# Side-chain replacements in a minibinder against Cmr5

A phenylalanine marks the helical face of Cmr5 examined here, a large aromatic ring in a hydrophobic patch bordered by charged side chains. The target is the CRISPR type III-B/RAMP module-associated protein Cmr5 from Exiguobacterium, or possibly one domain of it, and the binder is a 63-residue miniprotein. All structures and binding outcomes below are computed predictions, and none comes from an experiment.

Target sequence: MNTLHSIDQLRAGFSYDAIQIAKESSAKQSEVKSYIKKMPLLIKTNGLAQTLAFYRAKGTGSKSYQIVYEMLSTWFRAETPFKMMTTEDGFLEQVIRLDTRQYMLLTDETILLLNWLRRFADIELKKEG

Starting binder: QRSRSDAAEAFRRALRDAVDAGESGDELFNILPRFRRRGPAELRRAFIRAFLAFFFDDFAENR

That phenylalanine is the target's F14. The binder's third helix lays I48, L52 and F56 along the patch formed by F14, A18, I21, A22, I67, M71 and T74, while its R45 and R49 pair with the target's D17. From the binder's second helix, D26 and F29 reach the target's R77. Each mutant is made from, and compared with, the current lead, which is initially the starting binder.

## P33→Q and R63→N

With P33→Q and R63→N together, predicted binding is essentially unchanged. Proline in the second helix only grazes the target's T87, whereas glutamine rests against it. Neither residue at loop position 63 holds a steady contact. Elsewhere, the binder's R36 gains a salt bridge to the target's E79 and its F51 settles against T74, but the pair is not kept.

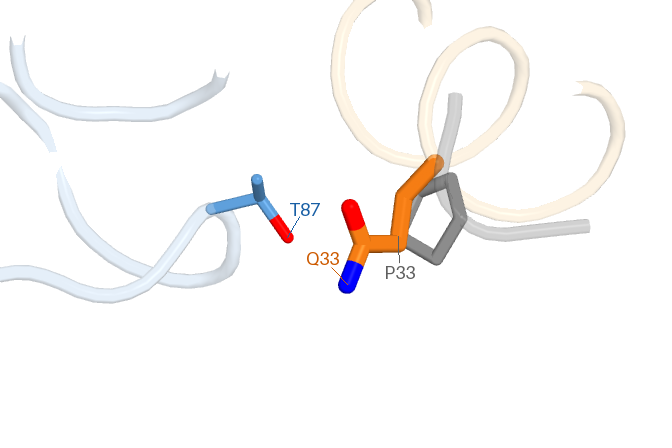
P33→Q beside T87, with the old side chain in gray, the new one in orange and target residues in blue, as in the other close-ups. The close-ups each come from a single predicted structure, whose polar contacts are dashed; the text counts only contacts that most of the models share.

## L32→W

The L32→W mutant is predicted to bind more weakly. Leucine, in the second helix, lightly touches the target's A78, and with tryptophan the binder has no reliable placement. The bulky indole may be hard to accommodate here.

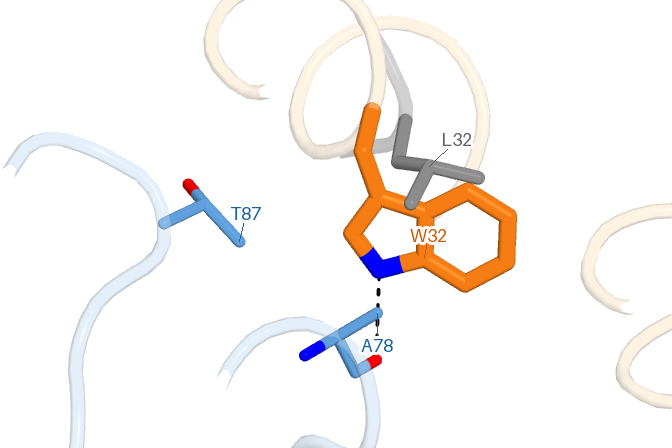
L32→W with the target's A78 and T87.

## R63→N

On its own, R63→N underperforms in silico. The arginine has no lasting contact with the target, yet the mutant cannot be positioned with confidence. The contacts do not explain this result.

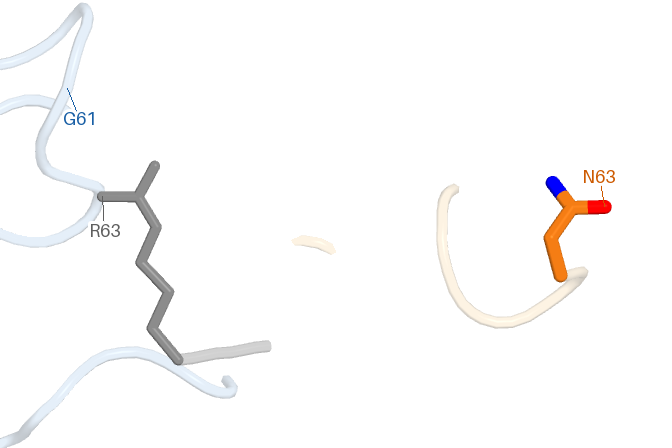
R63→N near the target's G61, with the mutant laid onto the earlier design's pose.

## D26→E and R36→D

Combining D26→E with R36→D reduces predicted binding and leaves the pose uncertain. In the lead, D26 forms a salt bridge with the target's R77 and lies near the like-charged E93, while R36 hydrogen-bonds to the backbone of A78. Glutamate extends the first charge, and aspartate puts a negative charge near the target's E79. Either replacement could be responsible.

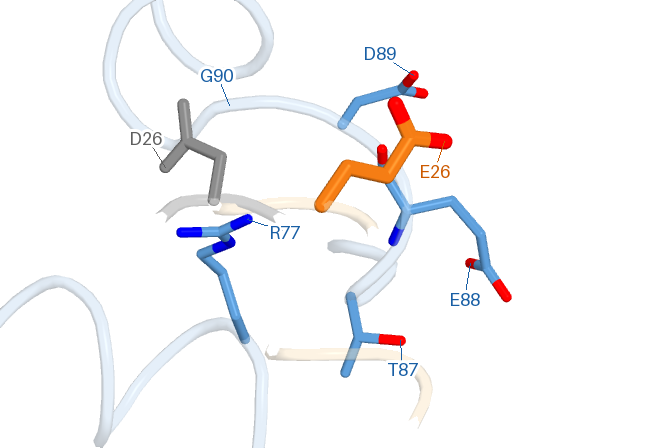
D26→E with the target's R77, T87, E88, D89 and G90, the mutant overlaid on the earlier design's pose.

## F51→E

F51→E is expected to make a much weaker binder, and no dependable pose emerges. The phenylalanine, in the third helix, only brushes the target's T74. So large a loss from so light a contact suggests that the ring also supports the binder's own packing, which a carboxylate would do poorly.

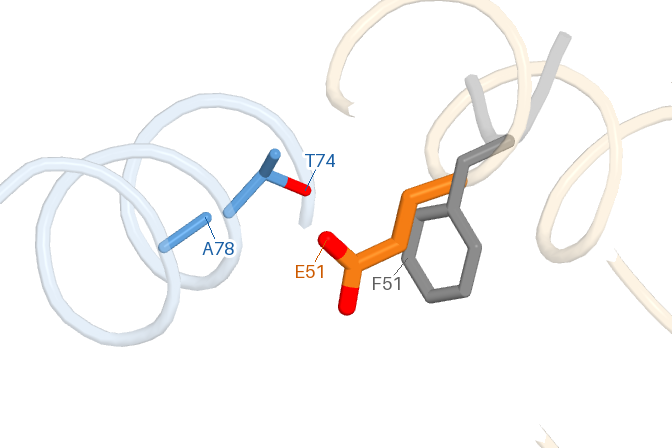
F51→E with the target's T74 and A78.

## I48→V

Predicted binding is reduced by I48→V. Isoleucine in the third helix lies against the target's F14, T74 and E79, while the valine mutant has no well-defined position. Valine is one carbon smaller and probably fills this space less completely.

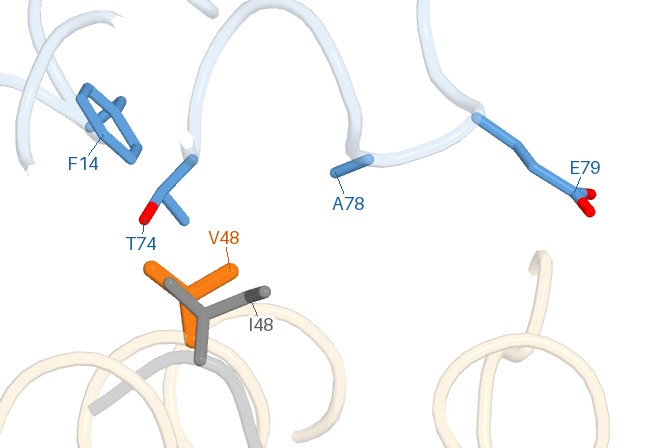
I48→V among the target's F14, T74, A78 and E79.

## L52→W

The L52→W mutant underperforms in silico. Leucine sits in the middle of the hydrophobic patch, touching the target's F14, A18, I21 and T74. Tryptophan yields no trustworthy pose, plausibly because its rigid rings need more room than these residues leave.

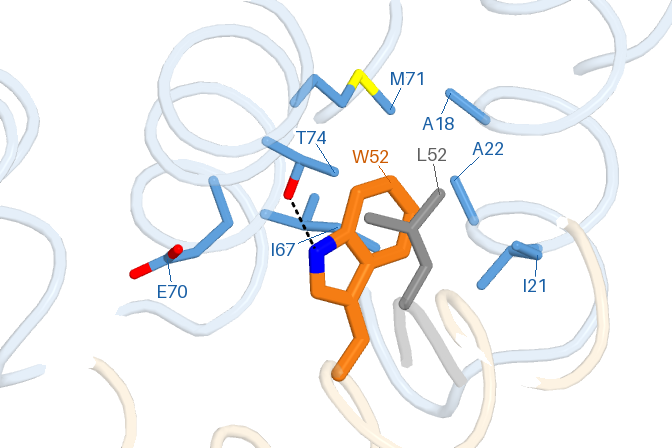
L52→W with the target's A18, I21, A22, I67, E70, M71 and T74.

## R45→Y

With R45→Y, the binder is predicted to bind far more weakly. Arginine in the third helix both leans on the target's D17 and forms a salt bridge with it, and the mutant's placement is unresolved. Tyrosine offers bulk without a positive charge, so loss of the ion pair is a likely cause.

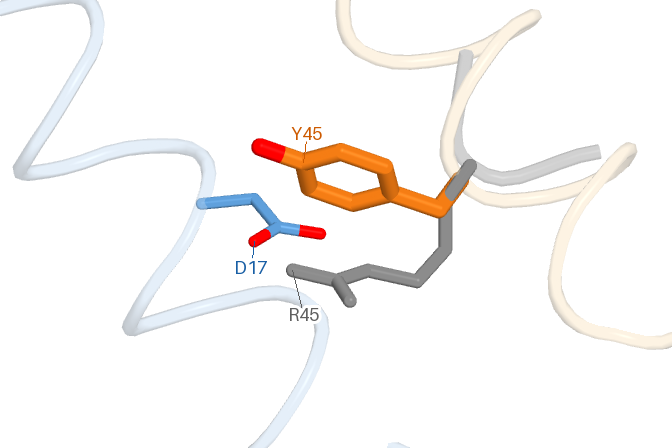
R45→Y next to the target's D17.

## F51→I

F51→I is expected to give a weaker binder, though the drop is smaller than with glutamate. The light contact with the target's T74 again gives way to an uncertain pose. Hydrophobicity seems to meet only part of this position's needs, with the ring's size or shape supplying the rest.

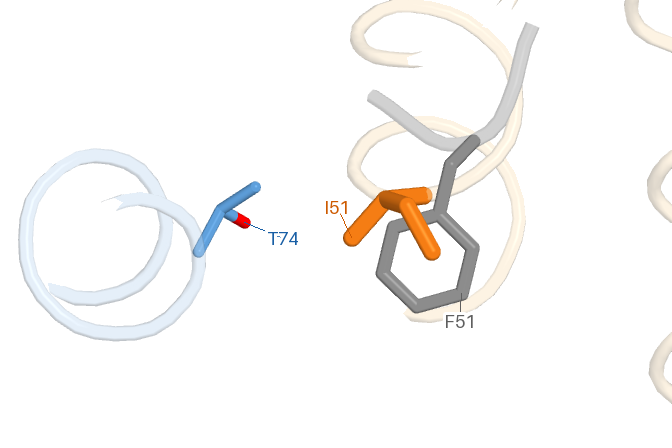
F51→I beside the target's T74.

## L52→V

L52→V sharply reduces predicted binding, and the complex is not reliably modelled. Valine is shorter and less favorable in a helix, so it may fail to span the target's F14, A18, I21 and T74 as leucine does. Since tryptophan also loses, the site appears to select for fit as well as hydrophobicity.

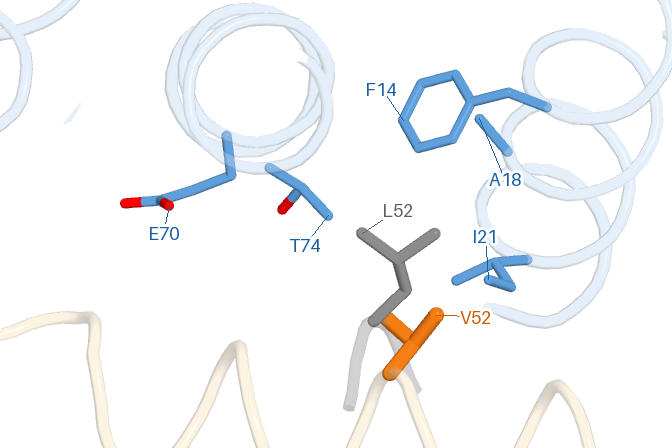
L52→V with the target's F14, A18, I21, E70 and T74.

## P33→Q and A53→R

The mutant carrying P33→Q and A53→R is predicted to bind more tightly and becomes the current lead. Alanine in the third helix scarcely reaches the target's I21, whereas arginine lies along it and forms a salt bridge with E24. This suits the rim of a hydrophobic patch, where an aliphatic stem can pack while a charged tip stays exposed.

Q33, like the proline, only grazes the target's T87. The binder's R36 again pairs with E79 and its F51 meets T74, as in the earlier Q33 mutant. Neither replacement is tested alone, so the credit remains shared.

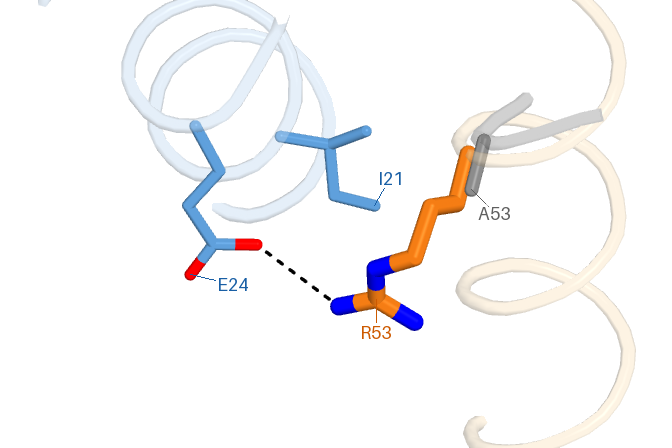
A53→R with the target's I21 and E24.

## F29→Y

F29→Y improves predicted binding and is carried forward. Phenylalanine in the second helix rests against the target's T74, R77, A78 and T87. Tyrosine keeps these contacts, extends to S73, and adds hydrogen bonds to E70, S73 and T74, including the backbone of T74. The gain probably comes from placing a hydroxyl among polar partners without giving up the ring.

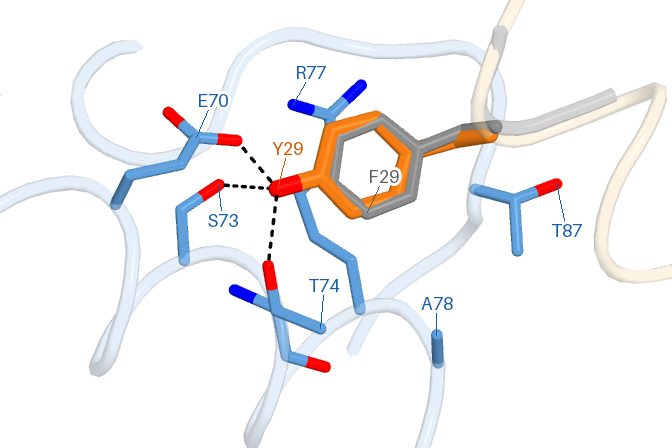
F29→Y among the target's E70, S73, T74, R77, A78 and T87.

## F55→L

The F55→L mutant outperforms the current lead in silico and takes its place. Both side chains sit against the target's E70 from the third helix, and a salt bridge from the binder's R44 to the target's E79 is lost. The contacts do not account for the gain, although a smaller side chain may fit more easily beside the glutamate.

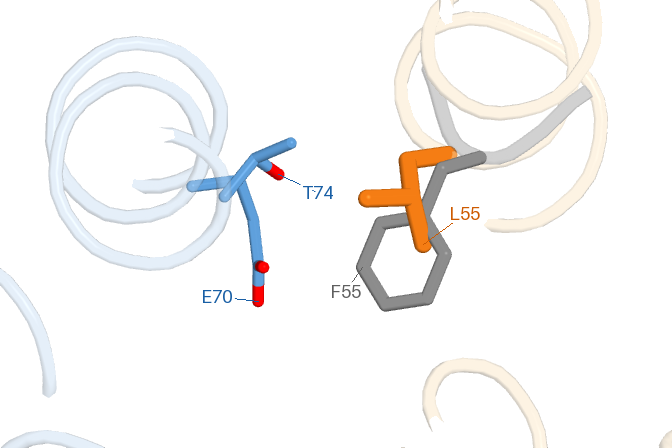
F55→L with the target's E70 and T74.

## G25→I and F59→I

Together, G25→I and F59→I are expected to make a stronger binder, and both enter the current lead. Glycine in the second helix has no steady contact, while isoleucine lightly touches the target's Q66 and E70. In the third helix, F59 only skims Q66, but I59 nestles against K63, Q66 and I67.

Elsewhere in the binder, Y29 gains a hydrogen bond to the backbone of E70, Q33 gains one to T87, and L52 regains contact with F14. F56 loses its backbone hydrogen bond to K63, and D57 leaves the target's S25. Closer packing at 59 and a steadier helix without glycine are both plausible causes, and this mutant cannot separate them.

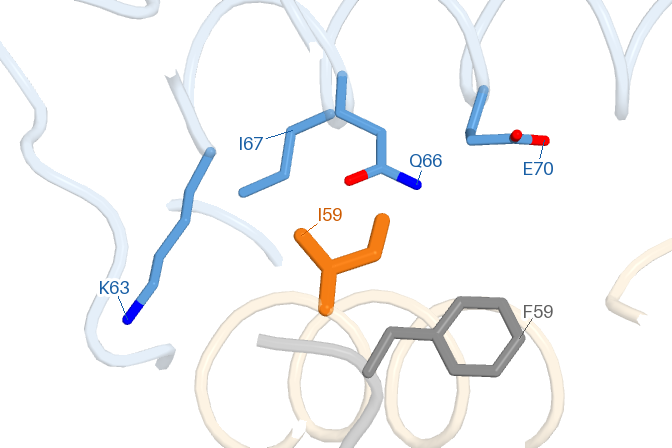
F59→I with the target's K63, Q66, I67 and E70.

## R63→N in the G25→I, F59→I background

This time R63→N leaves predicted binding about the same and is not adopted. Arginine now brushes the target's K63 and Q66, and asparagine only K63. The penalty seen in the starting binder thus seems to depend on the rest of the design.

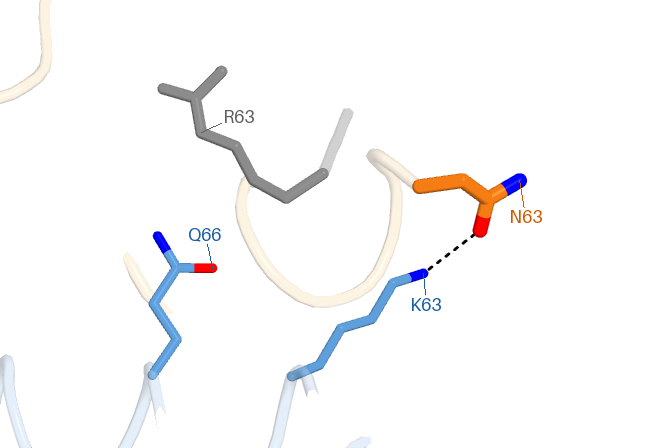
R63→N near the target's K63 and Q66.

## L32→W and R63→N

Pairing L32→W with R63→N gives a mutant predicted to bind more weakly. Tryptophan presses against the target's A78 more fully than leucine does, but the binder's R36 loses its salt bridge to E79, and N63 makes no steady contact. Because R63→N alone is neutral in this lead, tryptophan is the likely cause. Its added contact may come at the expense of the neighboring ion pair.

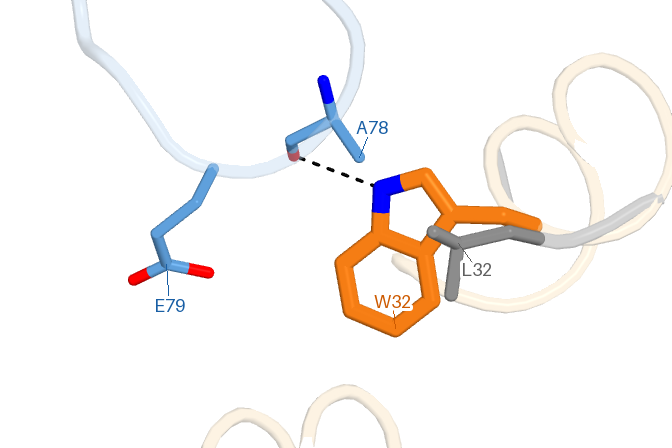
L32→W with the target's A78 and E79.

## N30→A and R63→N

N30→A with R63→N performs about as well in silico as the current lead, which is retained. N30, in the second helix, hydrogen-bonds to the target's T87 and the backbone of E88 and lies against E88. Alanine does none of this, and the binder's Y29 also loses its bond to the backbone of E70.

In exchange, N63 settles against the target's K63, I25 meets E70 more fully, and R44 makes a salt bridge and a backbone hydrogen bond with E79. These gains may offset the losses, or the bonds from N30 may contribute little.

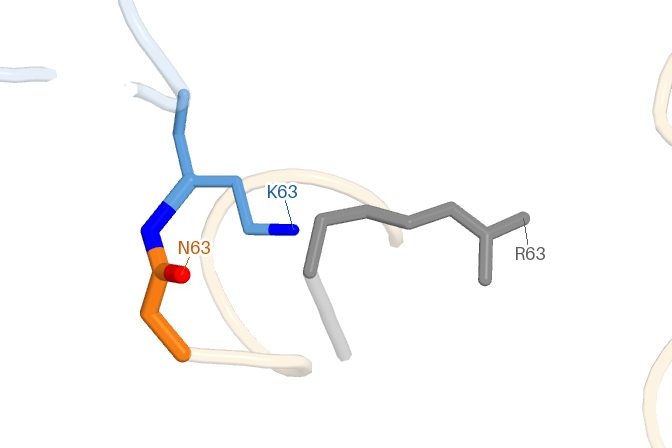
R63→N beside the target's K63, with the old binder laid onto the new pose.

## L52→K and A60→E

Predicted binding falls steeply with L52→K and A60→E, and no credible pose remains. Lysine would put a charge where leucine meets the target's F14, A18, I21 and T74. A60, in the third helix, bonds to the target's K63 through backbone, which glutamate could in principle preserve. The sensitivity of position 52 makes lysine the stronger suspect, though the two are not separated.

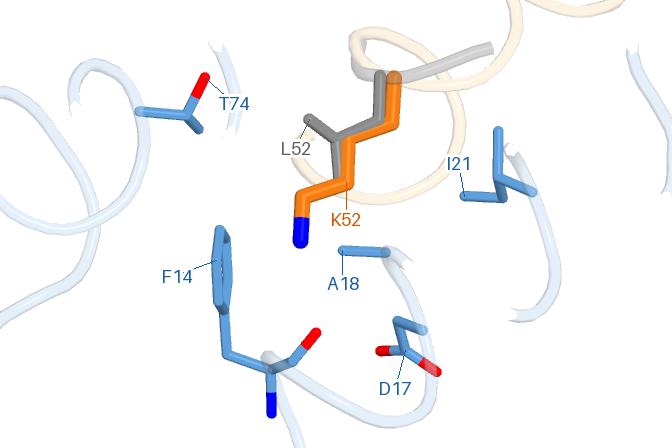
L52→K with the target's F14, D17, A18, I21 and T74, the mutant superposed on the earlier design's pose.

## The resulting binder

The best design carries G25→I, F29→Y, P33→Q, A53→R, F55→L and F59→I. It is predicted to bind far more tightly than the starting binder, and its interface is modelled with confidence.

Final binder: QRSRSDAAEAFRRALRDAVDAGESIDELYNILQRFRRRGPAELRRAFIRAFLRFLFDDIAENR

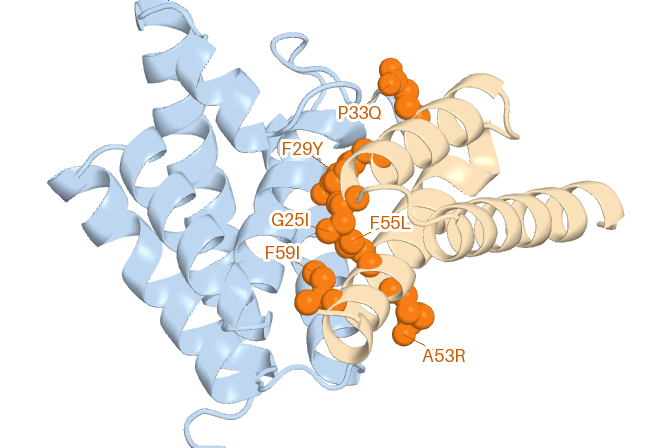
The whole final complex, with the target in pale blue, the binder in pale orange and the side chains that differ from the start as orange spheres.

## What Cmr5 wants from a binder

The predictions favor a closely fitted hydrophobic stripe on the binder's third helix. Isoleucine at 48 and leucine at 52 cover the target's F14 and its neighbors, with phenylalanine at 51 against T74. F56, never replaced, continues the stripe across I21, A22, I67 and M71. Leucine is preferred to phenylalanine at 55, and isoleucine fits at 59, although its benefit is not separated from that of I25.

Around this stripe, the modelled interface pairs opposite charges: the binder's R45 and R49 with the target's D17, R53 with E24, R36 with E79, and D26 with R77. Of these, only R45 is tested alone. Position 29 favors tyrosine, which combines ring packing with hydrogen bonds to E70, S73 and T74. N30 and Q33 bond to the target's loop around T87, but N30 appears dispensable, and position 63 matters little in the later design.

The predictions argue against shortening I48, shrinking, enlarging or probably charging L52, and removing the ring at 51 or the positive charge at 45. They also disfavor tryptophan at 32 and the combination of glutamate at 26 with aspartate at 36.